Engineer: The target is an SF3 helicase domain-containing protein from Phytophthora, possibly just one domain of it.

Target sequence: MALDHNYIGFSNGVYDLSTAKFINATDVPKGIQVRKYINQRFEHTETPLFDKYFSFQFTEEEDREFIYFLIGRCLTVLDDKFDFMLMIHGQGGSGKSLLANLVKFAFGQDQIGLLSNSMQEKFGLSEFATKQIVCCDDMPHNIAKTLPRSDFLSMMTRGSISCPVKGKGSIEVLDWNIPTLINSNHMPNYKDEAGEIVRRLMIVEFGKQVPDDEVDVELEQKIKDQEFATFLHRCLVH

Starting minibinder: RRRLRAILEALYEEIRERYRRELKHLNNFLYRQYRILLRAADNFDDDDDDVDFFRNYLENFLEILARFVERRRR

Analyst: Every structure and outcome here is predicted, and none is measured.

Engineer: What's the predicted binding outcome of changing the binder's lysine 24 to tyrosine, isoleucine 36 to tyrosine and isoleucine 64 to valine?

Analyst: No meaningful predicted shift, so the starting design remains the reference. Originally, loop residue Lys24 grazes target Glu62, Ile36 in helix 2 meets target Ile203, and Ile64 in helix 3 sits among target Phe66, Phe82, Phe84 and Met202. The variant's placement is too uncertain to interpret.

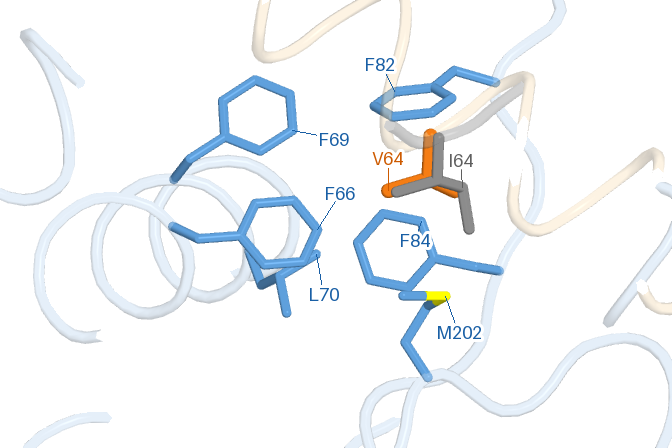
Isoleucine 64 to valine near target Phe66, Phe82 and Met202, with the old side chain gray, the new one orange and target residues blue. Each close-up shows one of several predicted models, with close polar atoms joined by dashes; the text follows the consensus of the predictions, so the two can differ.

Engineer: Is phenylalanine 29 to valine, with phenylalanine 61 to alanine, harmful or helpful?

Analyst: Neither, the predictions suggest. In helix 2, Val29 keeps target Phe66 but trades Asp63, Ile67 and Val204 for Glu62. In helix 3, Ala61 nearly loses target Met202. The binder shifts and Tyr57 reaches target Ile203, perhaps compensating.

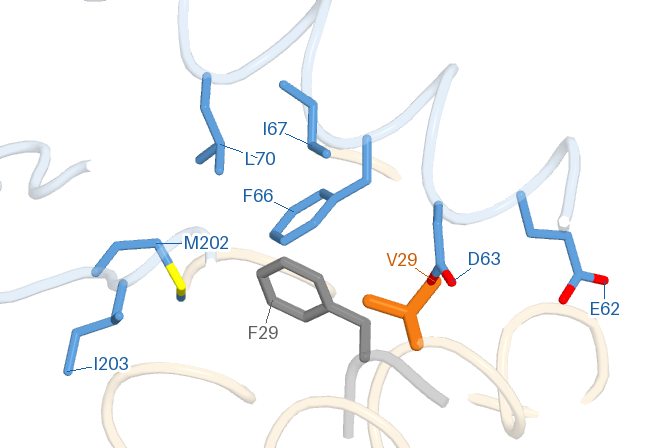
Phenylalanine 29 to valine near target Glu62, Asp63 and Phe66.

Engineer: Rank leucine 26 to methionine, phenylalanine 44 to tryptophan and arginine 67 to glutamine, together, against the reference.

Analyst: Their predicted binding looks equivalent. In the loops, Met26 keeps target Glu62 and Phe66 but loses Asp63, while Trp44 keeps target Tyr190 but loses Lys191. Gln67 in helix 3 exchanges target Phe82 for a hydrogen bond to Arg73.

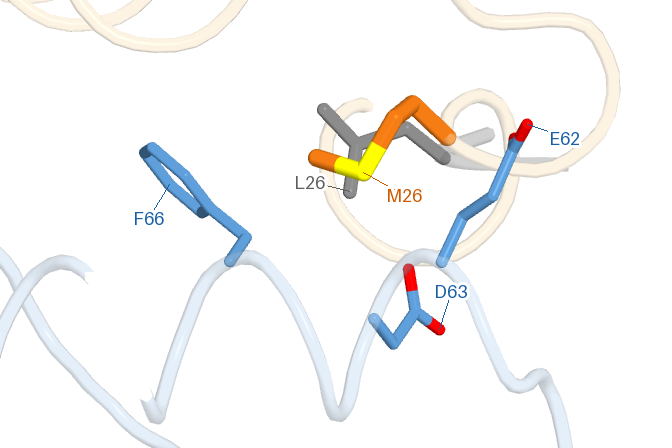
Leucine 26 to methionine near target Glu62, Asp63 and Phe66.

Engineer: Is histidine 25 to arginine, with glutamine 33 to phenylalanine, expected to keep, gain or lose binding?

Analyst: It's expected to keep it. Loop residue 25 swaps hydrogen bonds with target Glu60 and Glu62 for a salt bridge to Glu62. Residue 33, in helix 2, now rests against target Ile203 instead of hydrogen-bonding to its backbone. These may be even trades, and none of the substitutions so far carries forward.

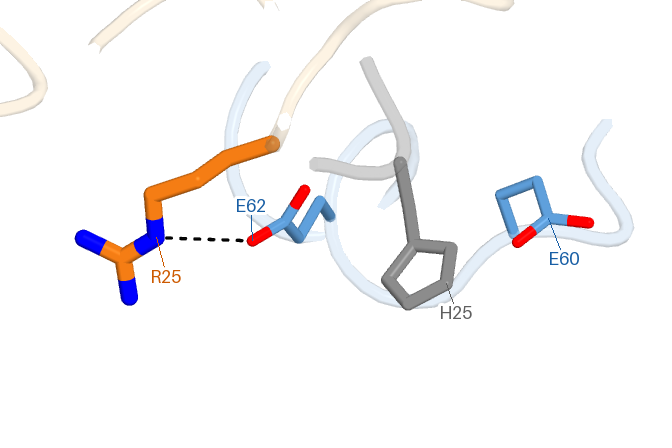
Histidine 25 to arginine near target Glu60 and Glu62.

Engineer: What's the outcome of arginine 71 to tryptophan?

Analyst: A large predicted improvement, making this the reference. Near the end of helix 3, arginine touches target Phe69 and His238 and hydrogen-bonds to the Leu236 backbone. Tryptophan gives up that bond but adds Glu65 and Val237. Its broad ring probably covers this partly aromatic surface better.

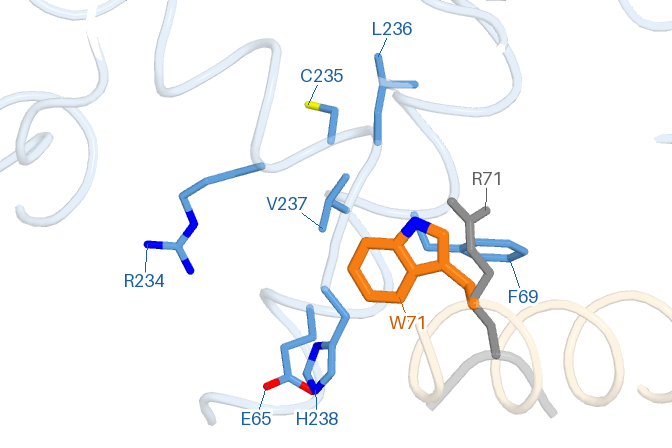
Arginine 71 to tryptophan near target Glu65, Phe69, Val237 and His238.

Engineer: Does phenylalanine 53 to valine harm or help?

Analyst: It harms predicted binding. From helix 3, Phe53 spans target Tyr190, Gly195, Val198 and Arg199. Valine reaches only Ala194 and Gly195, and seems too short for this site. Binder Asp45 also loses its salt bridge to target Lys191.

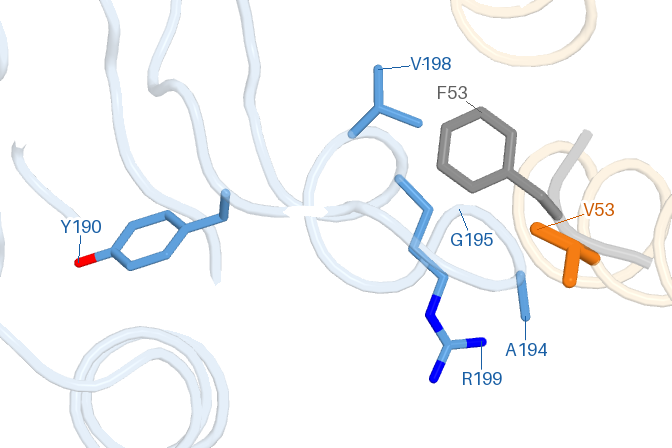
Phenylalanine 53 to valine near target Tyr190, Ala194, Gly195 and Val198.

Engineer: How does phenylalanine 53 to tyrosine rank against the reference?

Analyst: The reference is predicted to bind more strongly. Tyrosine retains only target Gly195, and the same salt bridge disappears. An aromatic ring isn't enough, perhaps because the added hydroxyl fits poorly here.

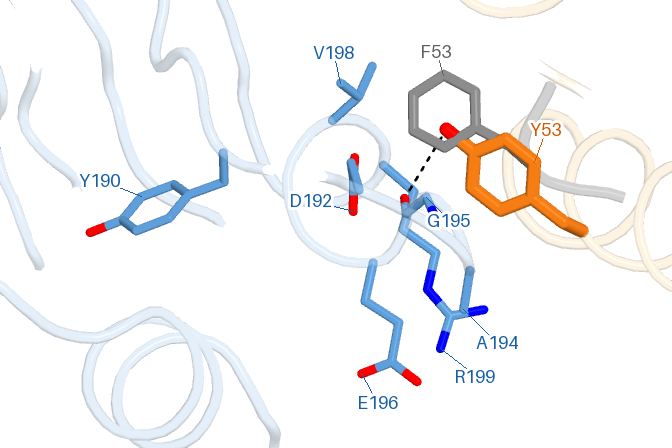
Phenylalanine 53 to tyrosine near target Tyr190, Gly195, Val198 and Arg199.

Engineer: Is isoleucine 64 to phenylalanine expected to keep, gain or lose binding?

Analyst: It's predicted to lose a great deal. The ring retains isoleucine's hydrophobic partners and adds target Phe69 and Leu70, so the contacts alone don't explain it. It may crowd the pocket.

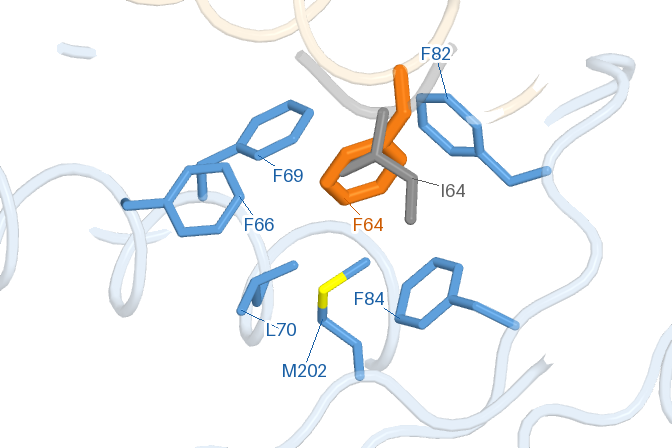
Isoleucine 64 to phenylalanine near target Phe66, Phe69, Leu70 and Phe82.

Engineer: What comes of alanine 40 to isoleucine, aspartate 45 to proline and tyrosine 57 to alanine?

Analyst: A predicted improvement, and all three enter the reference. In helix 2, Ile40 extends alanine's contact with target Tyr190 to Pro188 and Val198. Loop residue Pro45 gives up the Lys191 salt bridge. In helix 3, Ala57 keeps target Arg199 but loses a hydrogen bond to the Leu201 backbone. Binder Arg39 also pairs with target Glu205. Fuller hydrophobic packing may help, but this round isolates no substitution.

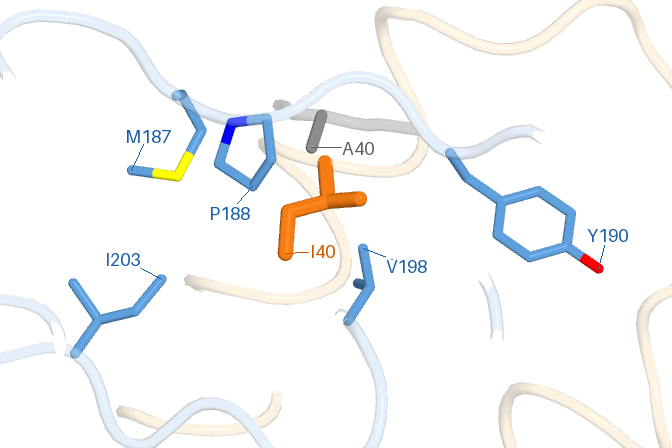
Alanine 40 to isoleucine near target Pro188, Tyr190 and Val198.

Engineer: Is histidine 25 to glycine, with asparagine 56 to aspartate, harmful or helpful?

Analyst: Helpful, as modelled, so both join the reference. His25 by now only brushes target Glu62, and glycine makes no lasting contact. In helix 3, Asp56 turns asparagine's faint contact with target Arg199 into a salt bridge. That charge pairing is a plausible cause, though glycine could contribute.

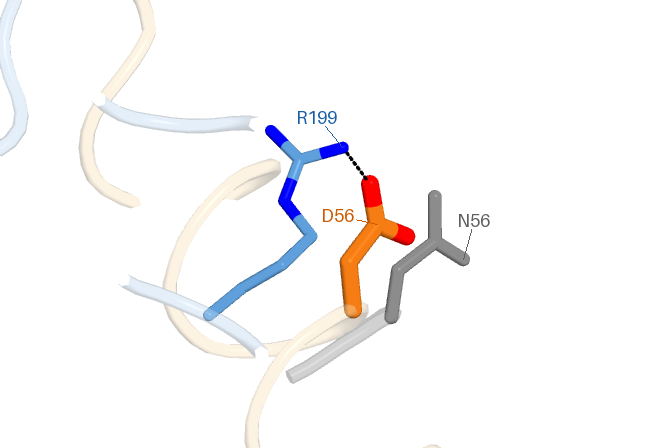
Asparagine 56 to aspartate beside target Arg199.

Engineer: Which is predicted to bind more strongly, the reference or a variant with isoleucine 36 to alanine, glutamate 63 to arginine and isoleucine 64 to threonine?

Analyst: The reference, by a wide predicted margin. Ala36 still meets target Ile203, and residue 63 in helix 3 has no steady partner either way. Thr64 loses target Phe69, while binder Trp71 loses target Glu65 and Tyr68. A hydroxyl in the hydrophobic pocket may be costly, but the blame could be shared.

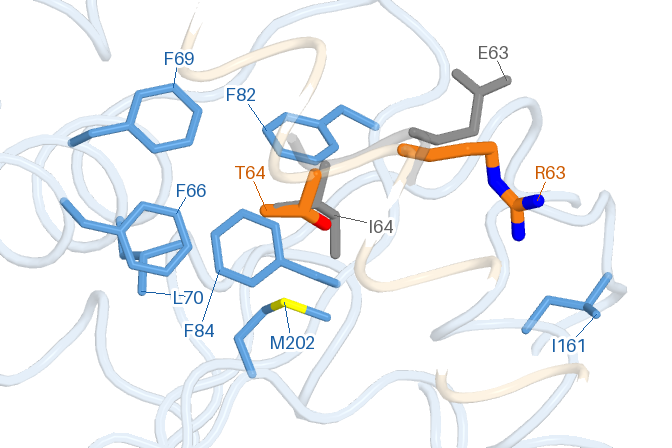
Isoleucine 64 to threonine and glutamate 63 to arginine, with target Phe66, Phe69, Phe82 and Met202.

Engineer: Is tryptophan 71 to arginine expected to keep, gain or lose binding?

Analyst: A heavy loss is predicted. Arginine keeps target Phe69 and His238 but loses Glu65, Tyr68 and Val237. Its hydrogen bonds to the Leu236 and His238 backbone replace tryptophan's bond to Cys235, yet apparently can't make up for the ring. Binder Ile64 and Arg67 also lose target Phe69.

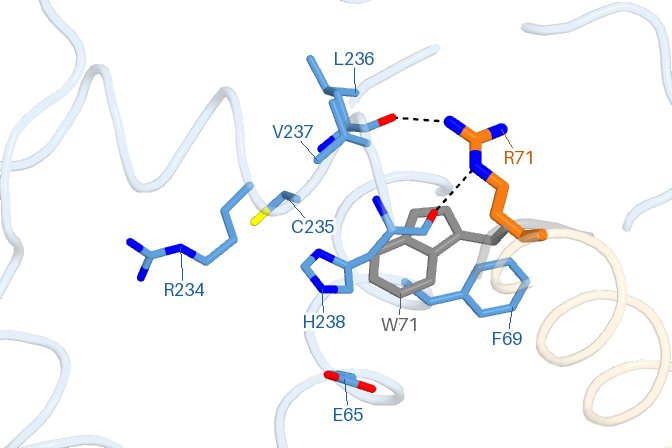
Tryptophan 71 to arginine near target Phe69, Leu236, Val237 and His238.

Engineer: What's the outcome of glutamate 9 to aspartate with leucine 26 to valine?

Analyst: No meaningful predicted shift, so the reference stands. Neither position 9 in helix 1 nor loop position 26 holds the target steadily, before or after, which probably explains it.

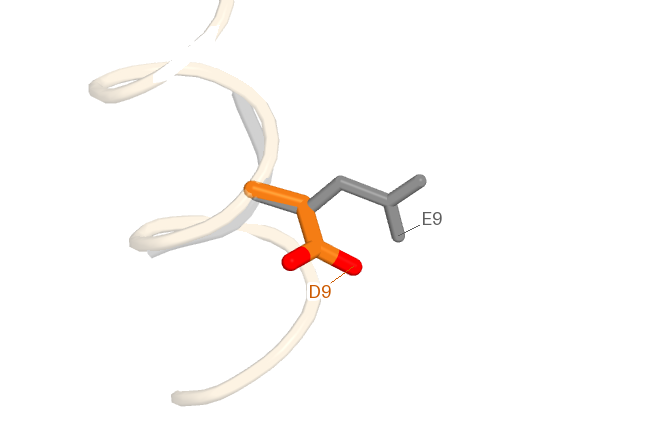
Glutamate 9 to aspartate, with no target residue close enough to draw.

Engineer: Do isoleucine 36 to leucine, aspartate 50 to serine and phenylalanine 53 to isoleucine harm or help?

Analyst: Neither, by prediction, and they aren't kept. Leu36 still meets target Ile203. Ser50 in helix 3 loses aspartate's bonds to target Tyr190 and Lys191. Ile53 keeps target Val198 and Arg199 but trades Tyr190 and Gly195 for Glu196. Binder Phe44 picks up target Gly195 and Val198, possibly compensating.

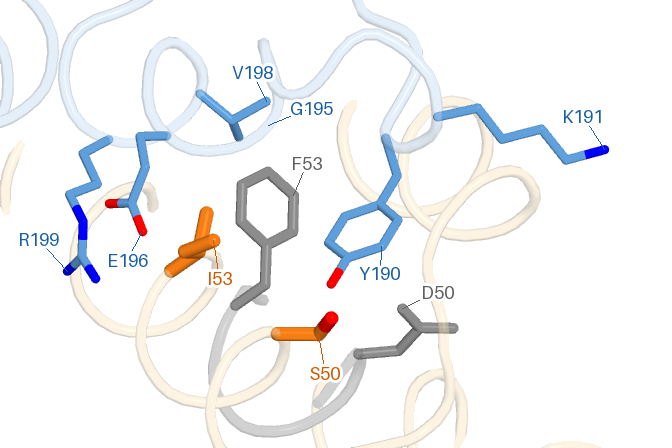
Phenylalanine 53 to isoleucine and aspartate 50 to serine near target Tyr190, Lys191, Val198 and Arg199.

Engineer: Rank alanine 57 to glycine against the reference.

Analyst: The reference is predicted to bind more strongly. Without the methyl group, contact with target Arg199 almost vanishes, and binder Asp50 loses its Lys191 salt bridge. Glycine may also loosen the helix.

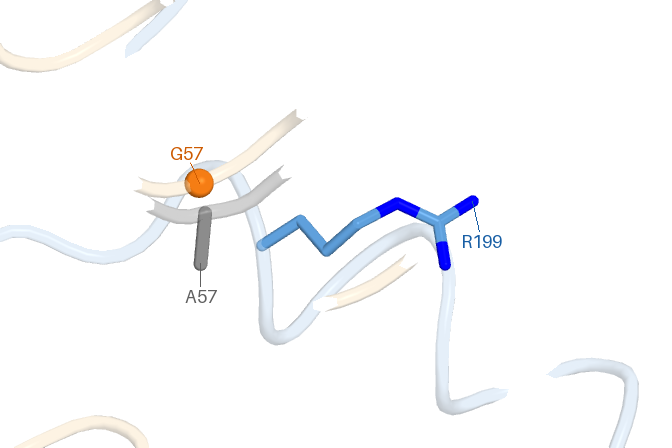
Alanine 57 to glycine beside target Arg199.

Engineer: Is arginine 39 to glutamate, with phenylalanine 53 to isoleucine, predicted to keep, gain or lose binding?

Analyst: It's expected to lose substantially. In helix 2, Glu39 forfeits the salt bridge to target Glu205 and only skims Tyr190, while Ile53 retains just Gly195. Charge repulsion may contribute, but isoleucine also sits differently than in its previous round, so the cause is unresolved.

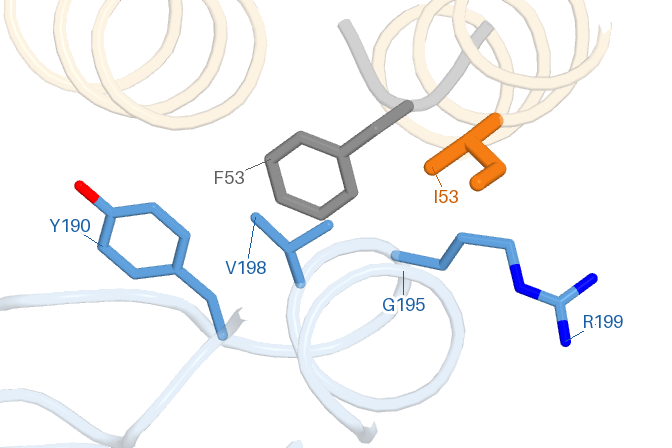
Phenylalanine 53 to isoleucine near target Tyr190, Gly195, Val198 and Arg199.

Engineer: Which design is best overall?

Analyst: The reference, with Gly25, Ile40, Pro45, Asp56, Ala57 and Trp71. It's predicted to bind far better than the start, and its modelled interface is confident.

Final sequence: RRRLRAILEALYEEIRERYRRELKGLNNFLYRQYRILLRIADNFPDDDDDVDFFRDALENFLEILARFVEWRRR

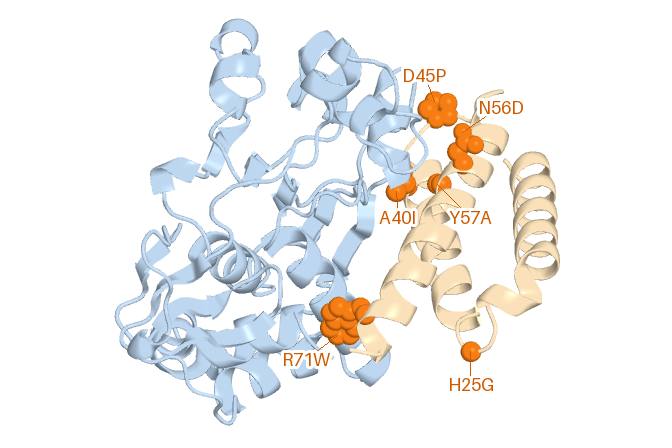
The final complex, with the target pale blue, the binder pale orange and side chains that differ from the start as orange spheres.

Engineer: What does this target want from a binder?

Analyst: The predictions most clearly favor tryptophan at binder position 71, against target Phe69, Val237 and His238. They also favor a medium-sized hydrophobic residue at 64, among target Phe66, Phe82 and Met202, and phenylalanine at 53, between target Tyr190 and Arg199. Binder Phe29, Phe61 and Phe68 also cover target Phe66, though the first two look replaceable.

With less certainty, since the evidence comes from combined substitutions, they favor binder Ile40 against target Tyr190, Asp56 opposite target Arg199, and Arg39 opposite target Glu205.

They argue against arginine at 71, phenylalanine at 64, valine or tyrosine at 53, and glycine in place of alanine at 57. Threonine at 64 and glutamate at 39 are suspect too, though neither appears alone.